Nanobody design against a gammaproteobacterial Smr domain-containing protein

Target, an Smr domain-containing protein from unclassified Gammaproteobacteria (possibly one domain of it): MKRFQERGIECLDLHGVRHHEVEEVVLDFCLSQQNFIPLKIICGNSKKMIDLCEKSLNNSEITYQMQRYGIILITKI

Starting nanobody: QVQLQESGGGVVGPGGSLRLACAFSGRTDGILISAWFRQTPGEERDFVAAILSSSGYTSYGDFVEGRFTITRDNAKNTVNLQMNFLKPEDTADYYCAAIATTSSGKHRLYWGQGTQVTVSS

Backbone model:
Amino acid sequence: MKRFQERGIECLDLHGVRHHEVEEVVLDFCLSQQNFIPLKIICGNSKKMIDLCEKSLNNSEITYQMQRYGIILITKI
Amino acid sequence: QVQLQESGGGVVGPGGSLRLACAFSGRTDGILISAWFRQTPGEERDFVAAILSSSGYTSYGDFVEGRFTITRDNAKNTVNLQMNFLKPEDTADYYCAAIATTSSGKHRLYWGQGTQVTVSS
């Protein structure tokens, strides 16, 4: 996985993250960066990756919106 | 439920070292993330470090600057924070935290009671 900042927004790229690790990786990003909302998660064009990311966010009751297919913007933690 | 108990806080001089420990008890079989935070009076809790249960991946707050190391001992059910090159600005209450999956699949955040670290002038 890769973390970077783009135009003042903290970003997490899920490329290369194994499916069974996605839940923890997404949670760690949100936990460590919660003071820097909005945050962005790049899932890519994989429906499976998008579903895993959304499931983790929903299970934590984190508010997000899909900016476009595969790009999630976290707006409230 | 999981219970967390911190230990290892104390007073040290600048440049010194401390090792914090967090012991987990109760239902420890759902822990996804073990973490440390710190807080000074009147401020929000700051993220210090985390270690992910599945991958062992670690992350650190920017202010750590390579000075702290988080490790996990699964046999002892502990997570430790080795703090080196301590500065006065590291003075804070340090809290252990864990995110665990409940039986319903929801995530729950648990906190310890805190241990004080004081780095004197």

The site centered on a target helix bearing acidic E23, E24 and D28 beside hydrophobic L27 and L31, with N59 and S60 on another helix. The nanobody's CDR1 and CDR2 lay against the acidic helix, while CDR3 reached N59 and S60. Numbering is sequential along each chain, not by an antibody scheme, and all swaps are in the binder. Every structure and binding verdict here was computed, not measured. Each variant was made from, and compared with, the working design, the best up to that point.

S54L/H107R was a better predicted binder and became the working design. In CDR2, L54 kept the backbone hydrogen bond to target E24 and added packing against it. In CDR3, R107 traded histidine's hydrogen bonds to target E23 and S60 for a salt bridge with E23, retaining the backbone pairing with N59. Neighboring binder S55 gained hydrogen bonds to E24.

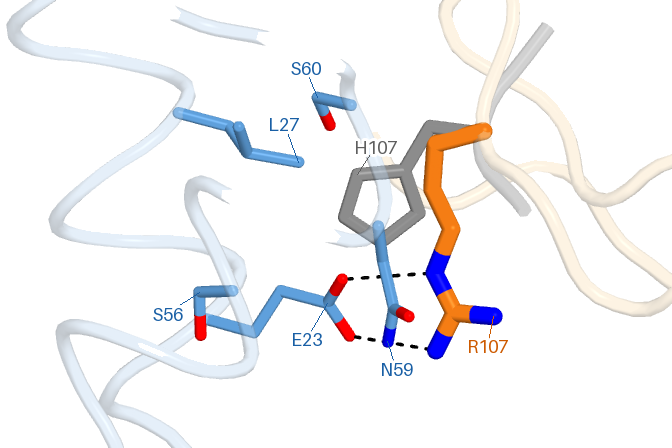
H107R near target E23, N59 and S60, with the old side chain gray, the new one orange and target residues blue. In every panel, a dashed line is a polar contact in that particular model; some don't hold up in repeat predictions, and the text doesn't count them.

I33T/Y57R gave a predicted loss. CDR1's I33 had packed against target L27 and D28, whereas the smaller, polar threonine only grazed D28 and L31. R57 in CDR2 gained a salt bridge with target E21, but binder S59 lost its hydrogen bond to D28. The thinner packing may have outweighed the new charge pair.

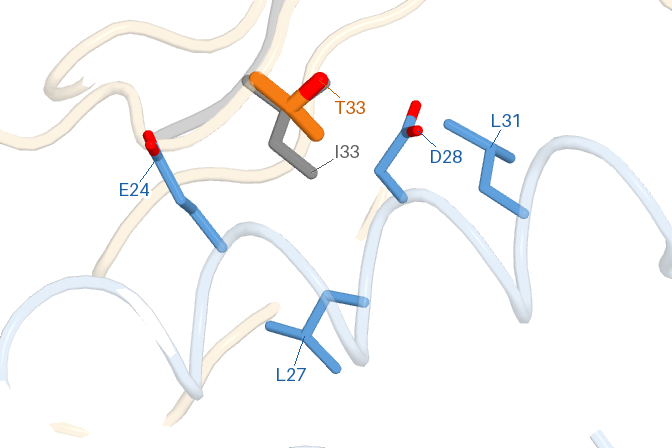
I33T beside target L27, D28 and L31.

With S55H/R107Y, predicted binding was much weaker. H55 hydrogen-bonded to target H20 and E21 instead of E24. Y107 kept the backbone pairing with target N59 but offered E23 only a neutral hydrogen bond. Both swaps thus gave up an interaction with a central glutamate, a plausible cost.

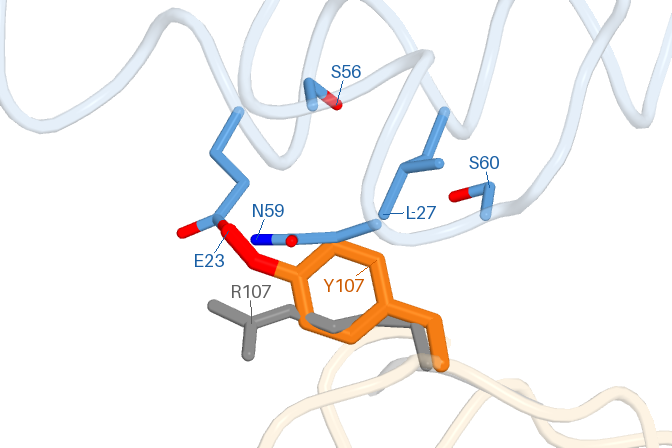
R107Y with target E23, L27 and N59.

L32K/K106S was a far poorer predicted binder, with no reliable pose. CDR1's L32 had rested on target E23, and CDR3's K106 on N59. Lysine might seem suited to an acidic surface, but without a pose neither swap's effect could be traced.

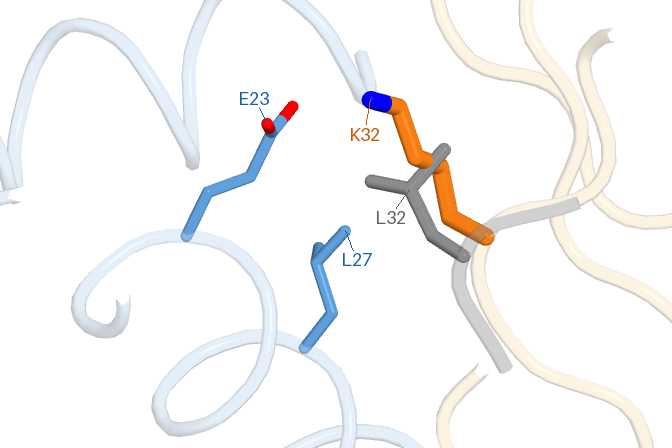
L32K near target E23 and L27.

L54S/R107H/R108K was predicted to diminish binding. It restored the starting residues at 54 and 107, removing the leucine's packing on target E24 and the salt bridge with E23. Binder S55 also lost its bonds to E24. Position 108 made no lasting target contact with either side chain.

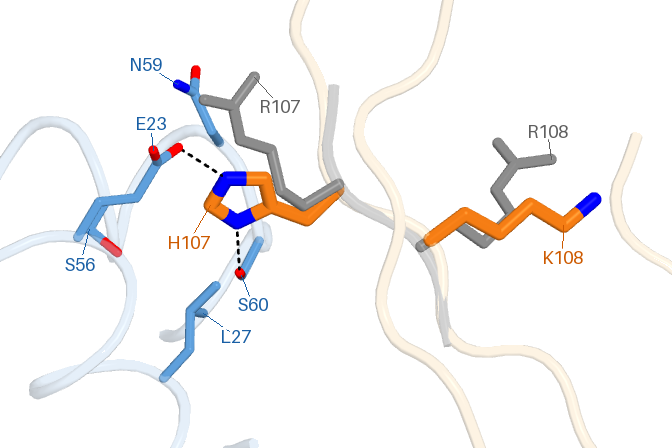
R107H and R108K, with target E23, N59 and S60.

A35E/L52P/L54G produced a large predicted loss and could not be placed confidently. It removed both CDR2 leucines, including L52's packing across target E24, V25 and D28. Proline and glycine may also have disturbed the loop, while glutamate put a charge where CDR1's alanine had skimmed hydrophobic target L31.

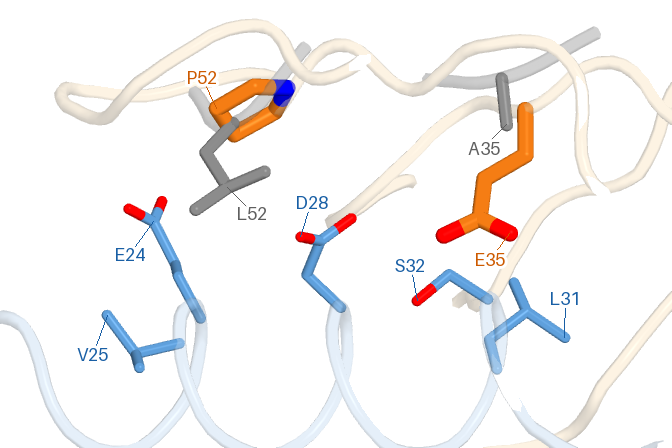
L52P and A35E with target E24, V25, D28 and L31.

L54S alone made predicted binding weaker. Serine added a hydrogen bond to target E24, but leucine's packing disappeared, as did both bonds from binder S55 to E24. This isolated a benefit of leucine, which probably both covered the glutamate and positioned its own neighbor.

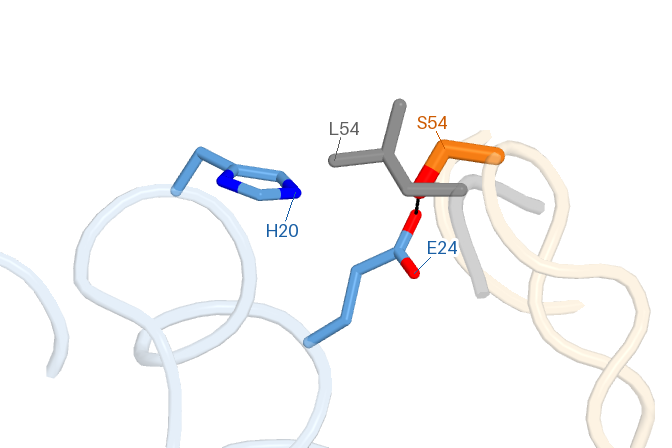
L54S beside target H20 and E24.

I99Y was a poorer predicted binder. This CDR3 position switched from packing on target L27 to packing on L31. The bulky ring may have fitted this hydrophobic patch less well than a compact aliphatic side chain.

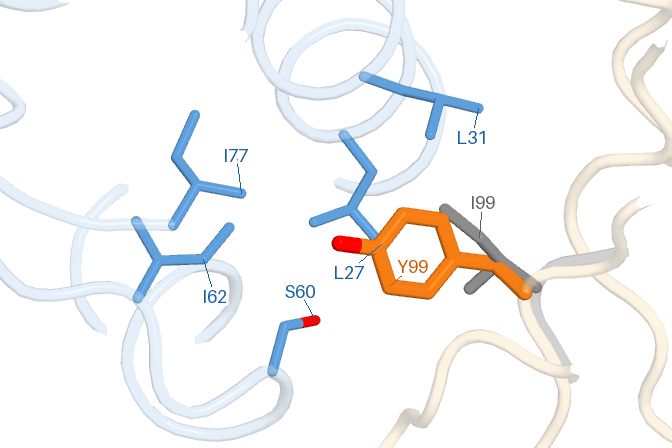
I99Y near target L27 and L31.

K106T/R107K was predicted to diminish binding sharply. K107 still formed a salt bridge with target E23, but lost the backbone pairing with N59 and the packing on N59 and S60. T106 only brushed N59. Keeping the charge was not enough, apparently because CDR3 had loosened its hold on that helix.

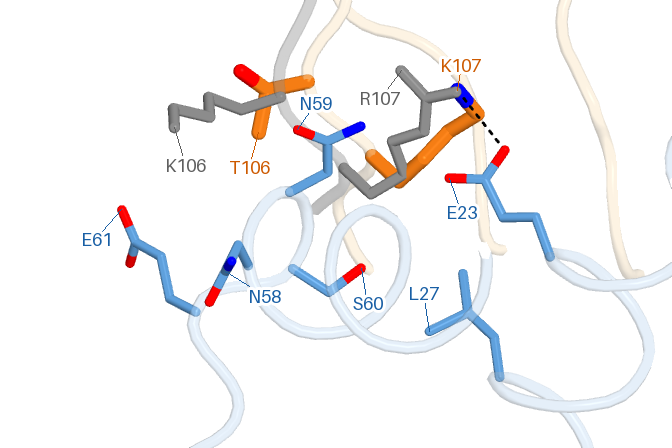
R107K and K106T with target E23, N59 and S60.

L52K/R107M brought a large predicted loss, and no dependable pose emerged. Methionine could not reproduce arginine's salt bridge with target E23. Lysine put a charge where leucine had packed over target E24, V25 and D28, possibly a spot too enclosed for it.

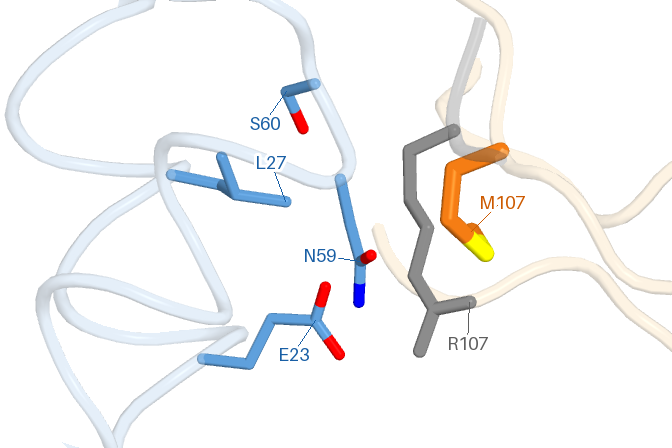
R107M laid onto the earlier design's pose, with target E23, N59 and S60.

For I33F/R107F, predicted binding was far weaker, again without a trustworthy pose. Phenylalanine may have crowded the space where isoleucine met target L27 and D28, and at 107 it had no charge to offer target E23.

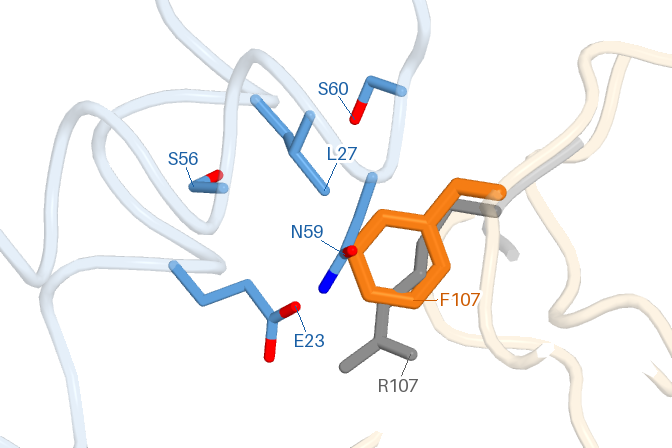
R107F near target E23, L27 and N59.

Y57F left predicted binding essentially unchanged and was not kept. Both rings packed against target M1, suggesting that the tyrosine hydroxyl contributed little.

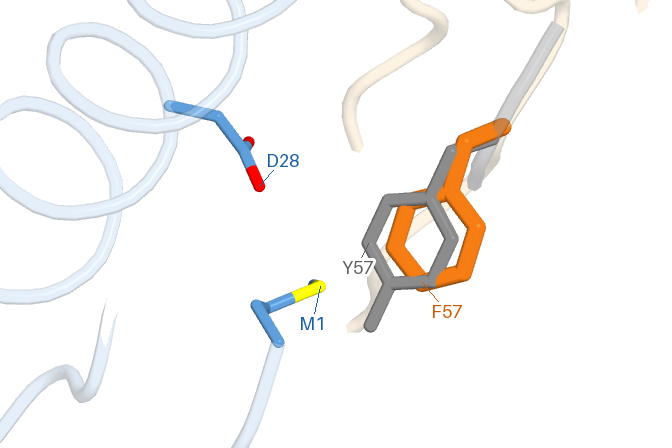
Y57F beside target M1 and D28.

L52M was a predicted gain and was carried forward. Methionine kept the packing on target E24 and D28, though not on V25, and binder L54 now reached target H20. Its flexible, unbranched side chain may have let CDR2 settle more comfortably against the helix.

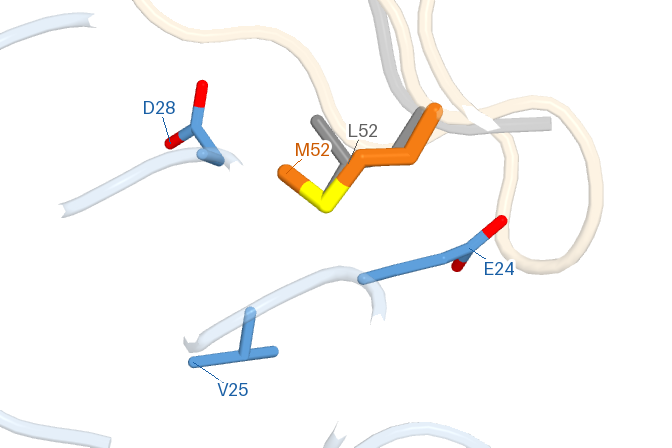
L52M with target E24, V25 and D28.

A35V/L109P made a much poorer predicted binder. Valine, like alanine, hardly met target L31, while proline in CDR3 gave up L109's packing on it. Binder I33 and I99 both lost contact with target L27, although L32 gained it. Proline may have reshaped the loop over this hydrophobic patch.

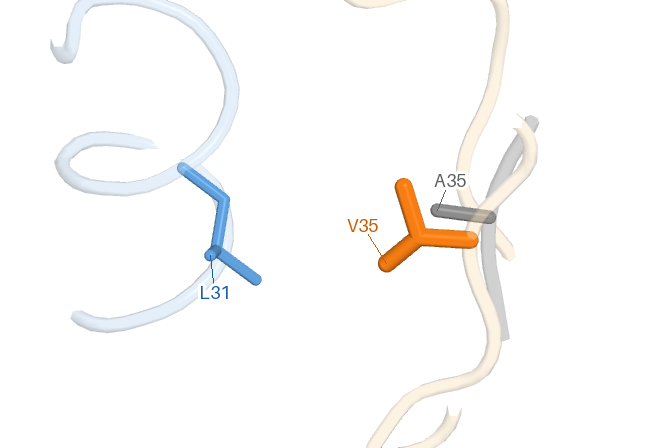
A35V next to target L31.

Y57R/S59D/I99V was predicted to boost binding and became the working design. Y57 by then only grazed target E21, whereas R57 formed a salt bridge with it and packed on V25. In CDR2, D59 replaced serine's hydrogen bond to target D28 with a salt bridge to R3 and a hydrogen bond to S32, despite lying near D28's like charge. V99 touched target L27 and L31 only lightly. The new charge pairs were a likely source of the gain, though no swap was isolated, and Y57R had earlier been part of a predicted loss.

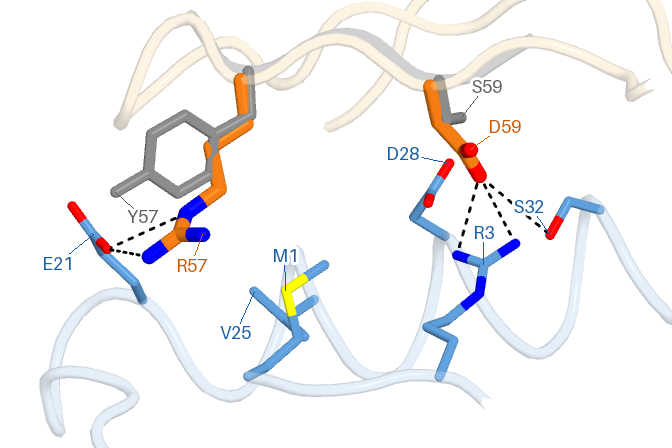
S59D and Y57R with target R3, E21, D28 and S32.

D59F/V99I/R107Q led to a large predicted loss. F59 packed on target M1, R3 and D28, and I99 on L27 and L31. Q107 kept the backbone pairing with target N59 and hydrogen-bonded to E23 and S60. The salt bridges to R3 and E23 were both gone, however, and these neutral contacts seemingly could not compensate.

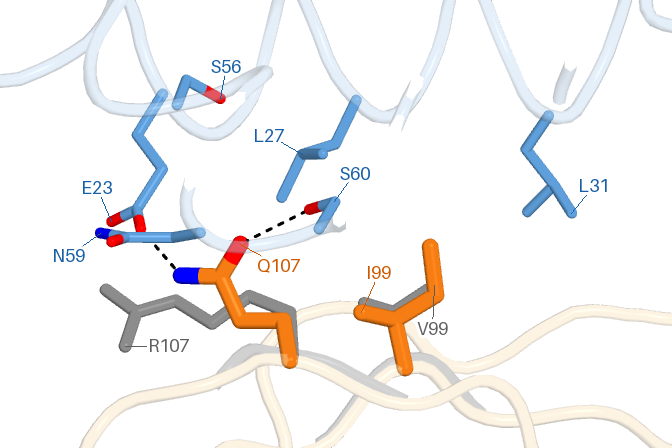
R107Q and V99I with target E23, L27, L31 and N59.

Predicted binding was much weaker for L32Y/M52K, which had no credible pose. L32 had packed on target E23 and E24, and M52 on E24, V25 and D28. Lysine at 52 again accompanied a lost pose, hinting that this spot needed nonpolar packing despite the surrounding acids, although the bulky tyrosine could also have been responsible.

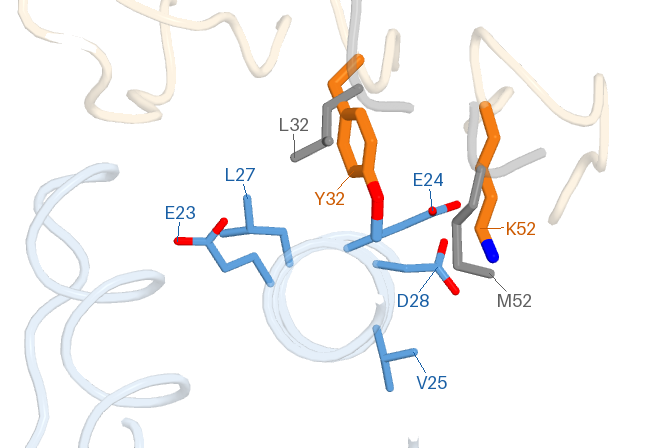
M52K and L32Y near target E23, E24, V25 and D28.

S55G/G105R resulted in a predicted loss. Glycine gave up serine's hydrogen bonds to target E24 and its packing on E21, and binder R57 slipped off target V25. In CDR3, G105 had only skimmed target N59, and arginine found no steady partner to make up the difference.

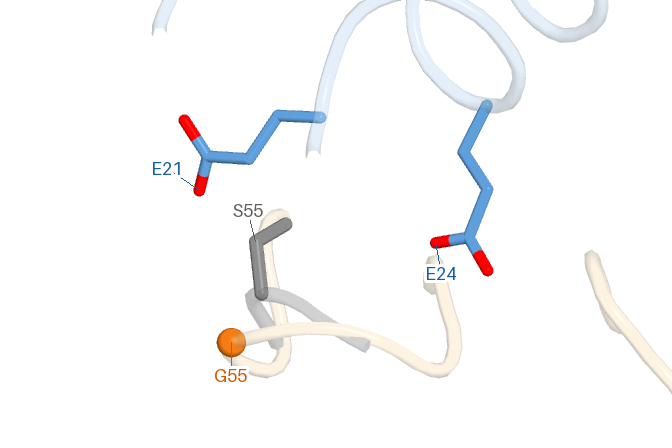
S55G beside target E21 and E24.

The best design overall carried L52M/S54L/Y57R/S59D/I99V/H107R. It was a far better predicted binder than the starting nanobody, with a confidently modelled interface.

Final nanobody: QVQLQESGGGVVGPGGSLRLACAFSGRTDGILISAWFRQTPGEERDFVAAIMSLSGRTDYGDFVEGRFTITRDNAKNTVNLQMNFLKPEDTADYYCAAVATTSSGKRRLYWGQGTQVTVSS

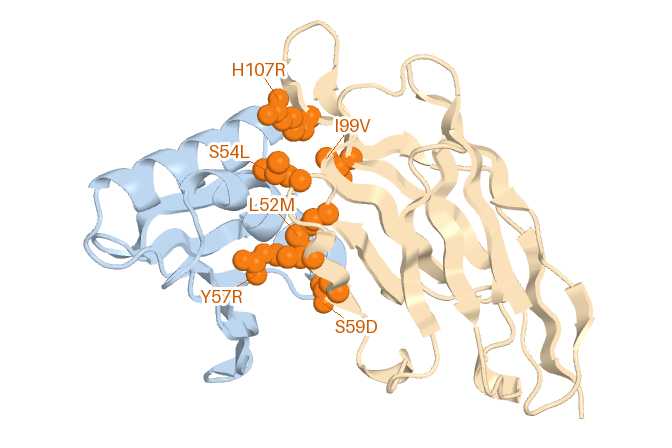
The whole final complex, with the target pale blue, the binder pale orange and side chains that differ from the start as orange spheres.

Overall, the predictions favored charge pairs around a snugly packed core. In CDR3, they favored arginine at 107, bridging to target E23 while its backbone paired with N59, with K106 packed alongside. In CDR2, they favored methionine at 52 and leucine at 54, each supported by a single swap, and serine at 55, all gathered around target E24. R57 and D59, adopted together with V99, complemented target E21 and R3. Binder L32, I33, V99 and L109 provided aliphatic cover from target E23 to L31, with framework F37 on L31 and F47 on S32.

The predictions argued against serine at 54 and tyrosine at 99. With less certainty, since the swaps came in combination, they also disfavored replacing R107, putting lysine or aromatic rings at 32, changing I33, and introducing lysine at 52, proline at 52 or 109, or glycine at 54 or 55. Although the site was acidic, the models favored positive charge only where it could reach a partner without displacing close packing.